Side-chain swaps in a minibinder against a bacterial prolyl isomerase

The target was a bacterial peptidyl-prolyl cis-trans isomerase, possibly one domain of a larger protein. Its binding site combined an exposed strand edge, the surfaces beside it and a largely hydrophobic pocket. All structures and binding effects here were computed, and no binder was made or assayed.

Target sequence: MKAAGLPEIQKGSEVTFHYQLTVDSKLVDSSPAGSPLTYVQGSGQMIPGLEEQMKGLKKGSKKKFSVPPEKGYGPVNPQAFQNVPLKSFRKAKGLKVGTIVSGKFSGSPIQARVIAIEDKNVTLDLNHPLAGKTLQFDVEVLKVAPPQWPGRHTVK

Starting binder, 65 residues: SIEEMLDFMKRLRRAALAGDLEEFKKVMKEEEDKGNFVRFGAVESDEESFKLWQELAEKWKIPFN

This is the structural model for those sequences.
């Protein structure tokens, strides 16, 4: 521990960190050099399993850990697979397994991925792309600052 | 690939949150031309798609950003 005496990440901390995210042995996301992420601990901005693992870390901490789906982007929700008519697509010629679809379904905005194409129907997956996945993180904490609340001004 | 799909979705999300309709249109056209993105249902215009993505983007959690 080379960060003894530095503030620990706690509720309200403003945290800046770098990460790499590996899923199924493949790097799928990372913070670019010079572009770390900043969040507020306890704000709900982060997936719960990542936030839990960041708690108590200090500037200079490096940590590798796994986040199971239930603490990440959730389990695959079987109710989020929808079968829709092929005619619902404006331009079906480019449609393939893996195509991202954006629009409205039953009046609600959706994002989905095509997982199957049949003669008259298309199966859409409305789950988050990382639903059901175990997330392998490698993080480095760059900065921990105390909570930034609107506070009292001290009159000069 | 999932990496490419996430990158595309992040680029649209960033443009939507920034209120940058022109960047949003650019990214969307690039991916439509590749067959990676298709509009569904009654969403007819780039502006409607942009508003839809702004609404969805507020629900996303980081680090998928």
């Amino acid at each position: 521990m080379k960060a003894a005496g530095l503030p620990e990440i706690q509720k309200g901390s403003e945290v800046t960190f770098h990460y790499q995210l590996t899923v199924d042995s493949k790097l799928v996301d990372s913070s670019p050099a010079g572009s770390p992420l900043t969040y507020v601990q306890g704000s709900g901005q982060m997936i719960p399993g990542l936030e839990e693992q960041m708690k108590g870390l200090k500037k200079g901490s490096k940590k590798k850990f796994s986040v199971p789906p239930e603490k990440g982007y959730g389990p695959v929700n079987p109710q989020a697979f929808q079968n829709v008519p092929l005619k619902s697509f404006r331009k079906a010629k480019g449609l393939k397994v893996g195509t991202i679809v954006s629009g409205k379904f039953s009046g609600s905005p959706i994002q989905a991925r095509v997982i199957a194409i049949e003669d008259k129907n298309v199966t859409l997956d409305l789950n988050h792309p990382l639903a059901g996945k175990t997330l392998q993180f490698d993080v480095e904490v760059l900065k921990v600052a105390p909570p930034q609340w609107p506070g009292r001004h001290t009159v000069k | 690939s999932i990496e490419e799909m996430l990158d595309f979705m992040k680029r649209l999300r960033r443009a939507a949150l920034a209120g940058d309709l022109e960047e949003f249109k650019k990214v969307m056209k690039e991916e439509e031309d590749k067959g990676n993105f298709v509009r569904f249902g009654a969403v007819e215009s780039d502006e409607e798609s942009f508003k839809l993505w702004q609404e969805l983007a507020e629900k996303w959690k980081i680090p998928f950003n």

In the starting model, the binder's first helix lay against target Val28, Ile100 and Pro129, and its short strand paired with target Ile100 and Ser102. Its third helix covered target Pro109 and Gln111, while its tail reached the pocket around target Tyr19, Ile47 and Phe137.

The first variant was Arg39Tyr + Ile62Leu. Arg39, on the binder strand, sat near the like-charged target Arg90, and Ile62, in the tail, touched target Gln45 and Met46. Predicted binding was essentially unchanged, so the starting design stayed. Tyr39 only grazed the target, while Leu62 added target Leu37 and a backbone hydrogen bond to target Tyr73. Removing the apparent charge repulsion brought no net benefit in this pairing.

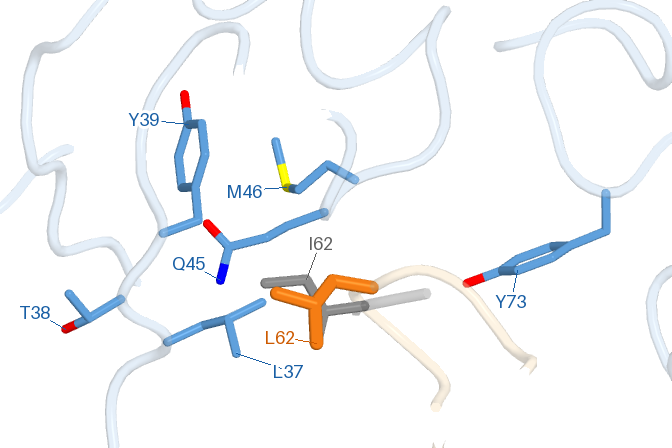
Ile62Leu, with the old side chain gray, the new one orange and target residues, including Leu37, Gln45, Met46 and Tyr73, blue. Here and below, any dashes link polar atoms that lie close in one sampled model; only those that persist from model to model count as bonds in the text.

Glu44Asp shortened a binder loop residue that had no lasting contact with the target. It came out level in the prediction and was not kept. Asp44 merely brushed target Arg90, probably too lightly to matter.

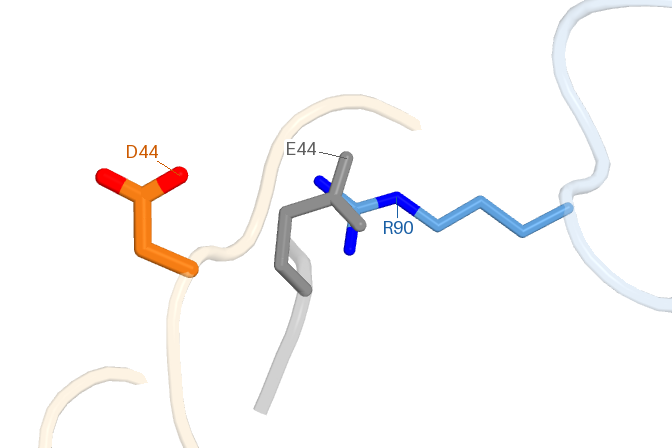
Glu44Asp beside target Arg90.

Next came Glu32Met + Glu44Asp + Leu52Val + Ile62Leu. Binder Glu32, in the second helix, and Glu44 had no regular partners; Leu52, in the third helix, rested on target Pro109, and Ile62 on target Gln45 and Met46. The predicted effect was positive, and this became the best design so far. Val52 now also reached target Gly103 and Lys104, Leu62 added target Leu37, and Met32 and Asp44 stayed unengaged. A closer fit of the third helix may have helped, but no single swap could be credited.

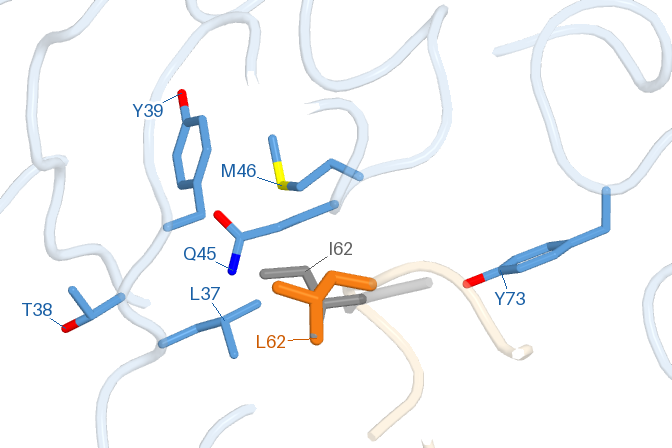
Ile62Leu among target Leu37, Gln45, Met46 and Tyr73.

Ala42Gly removed a methyl group just after the binder strand, where alanine had no stable target contact. The modelled interface improved, and the swap was carried forward. Gly42 found no partner either, but binder Phe40 gained a backbone hydrogen bond with target Lys104, while binder Gly35 lost its bond to target Lys96. Glycine's flexibility may have let the strand's end settle more comfortably.

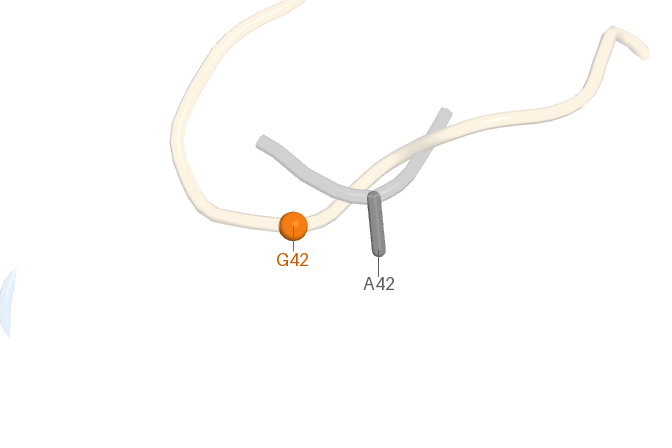
Ala42Gly, with no target residue near enough to draw.

Glu3Tyr + Leu56Ala altered the binder's first and third helices. Glu3 formed a salt bridge with target Lys26 and touched target Val28; Leu56 covered target Pro109, Ile110 and Gln111. The predicted effect was neutral, and neither swap was kept. Tyr3 lay against target Lys26 and Val28, whereas Ala56 scarcely reached target Gln111. Either the lost contacts mattered little or the swaps offset each other.

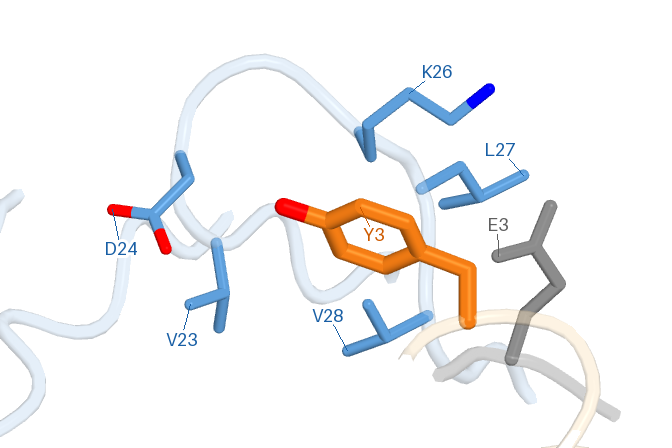
Glu3Tyr near target Lys26, Leu27 and Val28.

Glu3Phe replaced the same glutamate, the partner of target Lys26 and Val28, on its own. Predicted binding held steady, so Glu3 remained. The ring touched both target residues, suggesting that nonpolar packing could roughly substitute for the salt bridge.

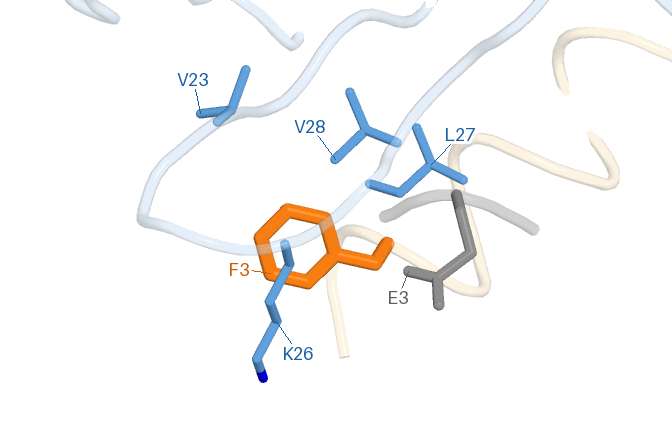
Glu3Phe near target Val23, Lys26 and Val28.

Trp60Glu put an acid at the start of the binder tail, where tryptophan had leaned on target His128 and Pro129. The variant came out ahead in the prediction and became the best design so far. Glu60 hydrogen-bonded to target His128. A polar partner apparently suited that histidine better than a bulky ring did.

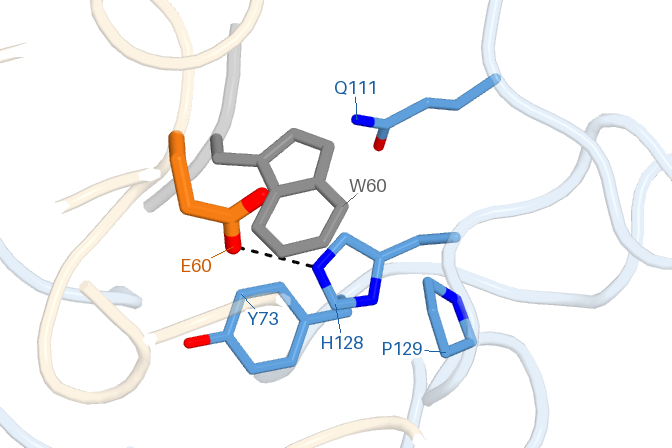
Trp60Glu with target Tyr73, Gln111, His128 and Pro129.

Asn36Tyr + Leu62His followed. Asn36, just before the binder strand, hydrogen-bonded to target Lys96 and through its backbone to target Ile100; Leu62 nestled against target Leu37, Gln45 and Met46. Predicted binding was much weaker, and the pair was dropped. Both positions kept their backbone pairing, but Tyr36 lost the bond to target Lys96 and His62 lost the packing against target Gln45. Backbone bonds from binder Lys34 and Phe40 to target Lys96 and Lys104, respectively, also disappeared. A polar histidine beside leucine and methionine was a plausible cause, although the swaps were not separated.

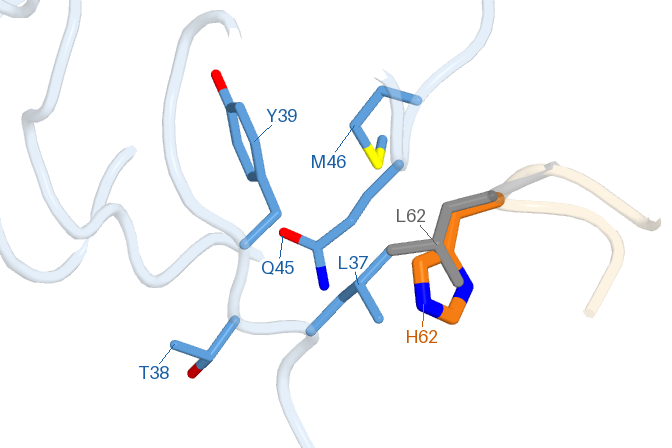
Leu62His among target Leu37, Gln45 and Met46.

Trp53Tyr + Lys61Phe changed the binder's third helix and tail. Trp53 hydrogen-bonded to target Ser102 and touched target Gln111; Lys61 stretched along target Met46 and Ile47 and bonded to the backbone of target Gly44. The modelled interface deteriorated, and the variant was set aside. Tyr53 instead touched target Ser102 and bonded to target Gln111, while Phe61 retained only a backbone bond to target Tyr73. A rigid ring probably could not mimic lysine's flexible stem and polar tip, though either swap could have been responsible.

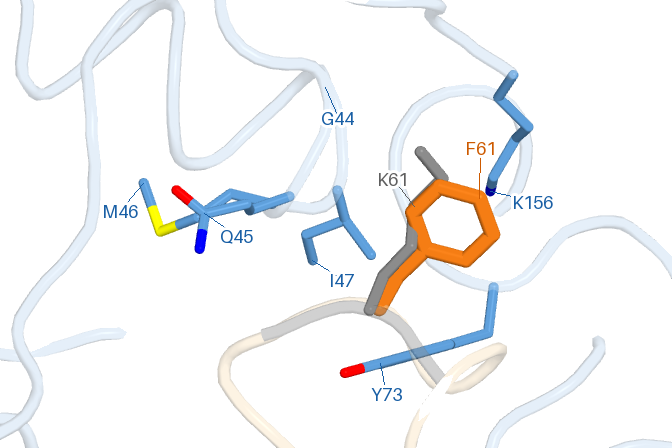
Lys61Phe with target Gly44, Met46, Ile47 and Tyr73.

Phe37Val + Val38Ala made neighbouring side chains on the binder strand smaller. Phe37 lay on target Ile100 and Ser102, and Val38 against target Phe89, Ala92, Leu95, Thr99 and Val101. The pair was predicted to improve binding and was carried forward. Val37 hardly met the target, and Ala38 kept only its backbone pairing with target Ile100 and Ser102. Elsewhere, binder Asp44 gained a salt bridge with target Arg90 and binder Lys10 a hydrogen bond to target Tyr19, while other hydrogen bonds were lost. The local contacts did not explain the gain; the binder may have shifted as a whole.

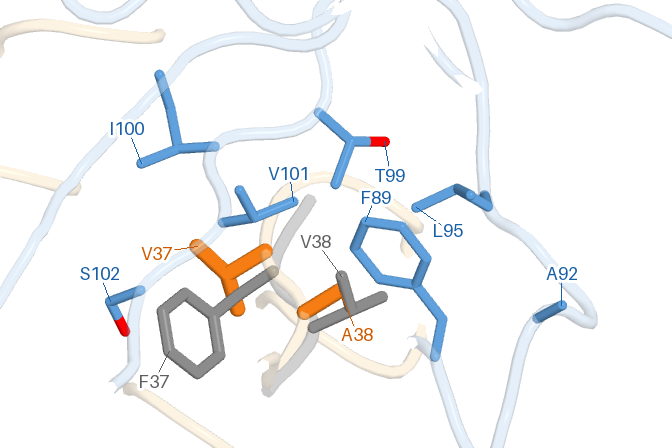
Phe37Val + Val38Ala facing target Phe89, Leu95 and Thr99 through Ser102.

Asp44Glu lengthened the binder acid now paired with target Arg90. The prediction showed no real difference, and Asp44 stayed. Glu44 made the same salt bridge, so the loop seemed to accommodate either length.

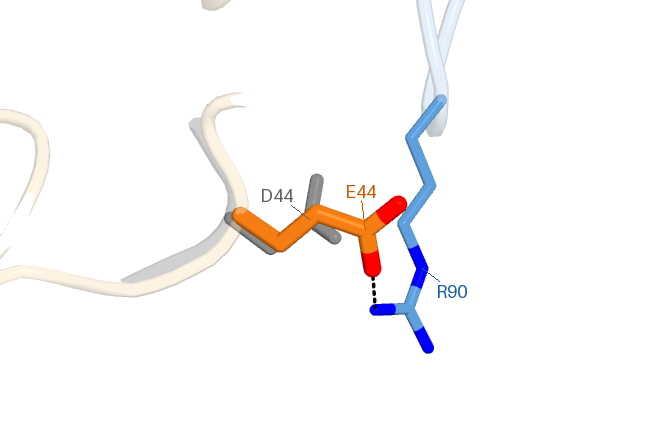
Asp44Glu beside target Arg90.

Lys10Arg exchanged a base in the binder's first helix that paired with target Asp29 and hydrogen-bonded to target Tyr19. Predicted binding was similar, and the swap was not adopted. Arg10 preserved the salt bridge but bonded to the backbone of target Val28 instead of to Tyr19. The shared positive charge probably made the two interchangeable.

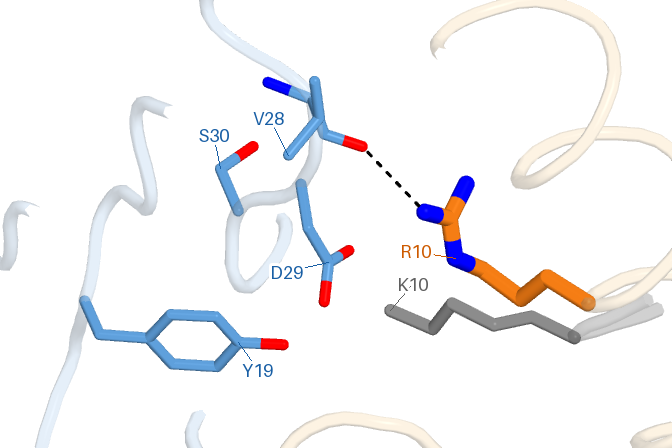
Lys10Arg with target Tyr19, Val28, Asp29 and Ser30.

Phe8Trp enlarged a ring in the same helix that rested on target Ile100. The modelled interface was about as good as before, leaving Phe8 in place. Trp8 touched that same isoleucine, and its extra surface apparently found nothing more to cover.

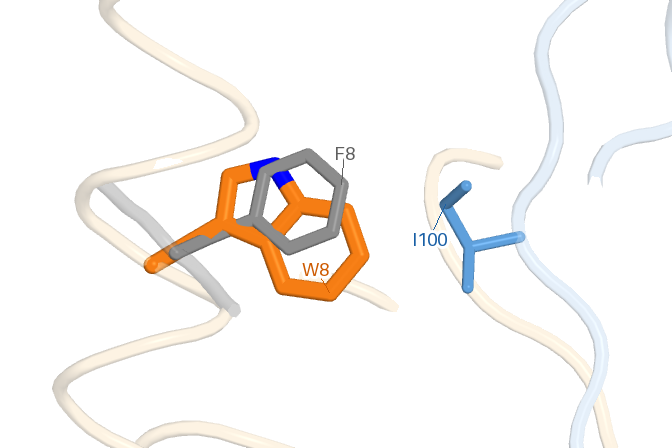
Phe8Trp against target Ile100.

Lys34Gln removed a charge from the binder's second helix, at a residue whose backbone bonded to target Lys96. The predicted effect was negligible, and Lys34 was retained. Gln34 made the same bond, consistent with a contact that did not involve its side chain.

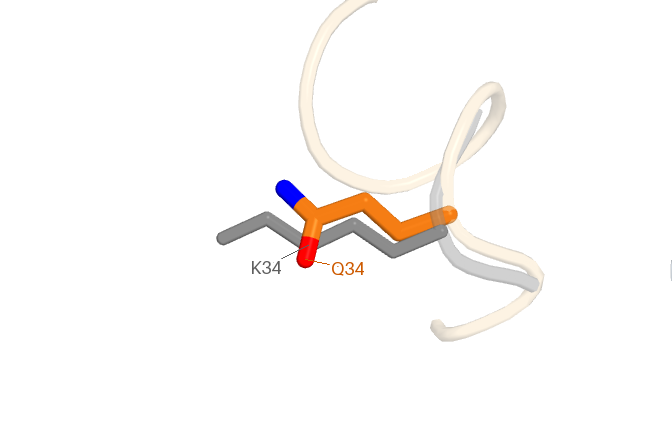
Lys34Gln, with no target residue within drawing range.

Ala38Val + Glu55Lys restored the binder strand's valine and reversed a charge in the third helix. Ala38 paired through its backbone with target Ile100 and Ser102, and Glu55 touched target Pro109. In the prediction the variant tied with the best design so far and was not kept. Val38 recovered its hydrophobic contacts, and Lys55 still touched target Pro109. This hinted that the earlier gain owed more to Phe37Val than to Val38Ala, although Glu55Lys clouded the comparison.

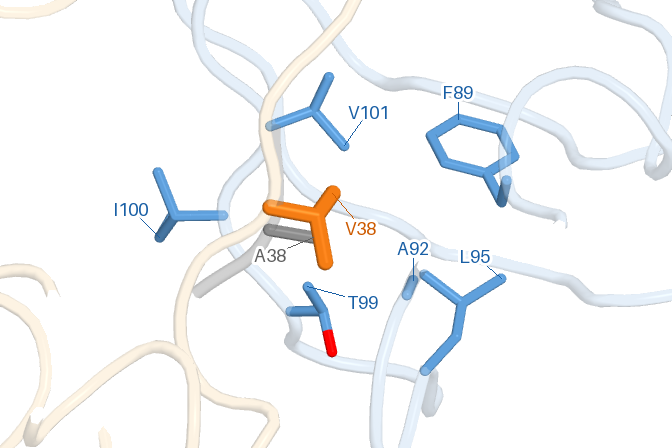
Ala38Val facing target Phe89, Ala92, Leu95, Thr99 and Val101.

Pro63Met replaced the binder proline seated among target Tyr19, Ile47, Leu50 and Phe137. Predicted binding hardly moved, so proline stayed. Met63 touched target Tyr19, Met46 and Phe137, and its backbone bonded to that tyrosine. The pocket seemed to accept either nonpolar shape.

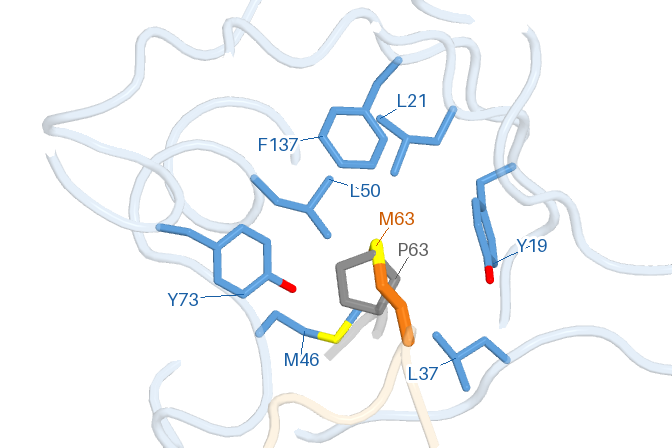
Pro63Met among target Tyr19, Met46, Leu50 and Phe137.

The best design overall carried Glu32Met + Phe37Val + Val38Ala + Ala42Gly + Glu44Asp + Leu52Val + Trp60Glu + Ile62Leu. It came out far ahead of the start in the prediction, and its interface was modelled with confidence.

Final binder: SIEEMLDFMKRLRRAALAGDLEEFKKVMKEEMDKGNVARFGGVDSDEESFKVWQELAEKEKLPFN

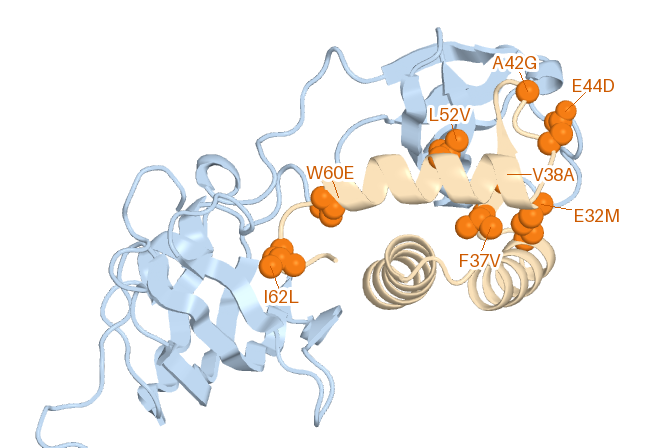
The whole final complex, with the target pale blue, the binder pale orange and side chains that differ from the start as orange spheres.

Against this target, the predictions favored a binder strand whose backbone at positions 36, 38 and 40 paired with target Ile100 and Ser102, with binder Phe40 against target Phe89 and Phe105. Modest side chains sufficed at binder positions 37 and 38, glycine was preferred to alanine at 42, and either acid at 44 could meet target Arg90. The first helix presented nonpolar residues to target Val28, Ile100 and Pro129, and a base at position 10 to target Asp29. The third helix contributed Val52, Trp53 and Leu56. In the tail, the predictions favored Glu60 for target His128, Lys61 along target Met46 and Ile47, and nonpolar residues at 62 and 63.

The predictions argued against tryptophan at binder position 60, against Tyr53 with Phe61, and most strongly against Tyr36 with His62. Larger side chains or additional contacts did not in themselves make predicted binding stronger.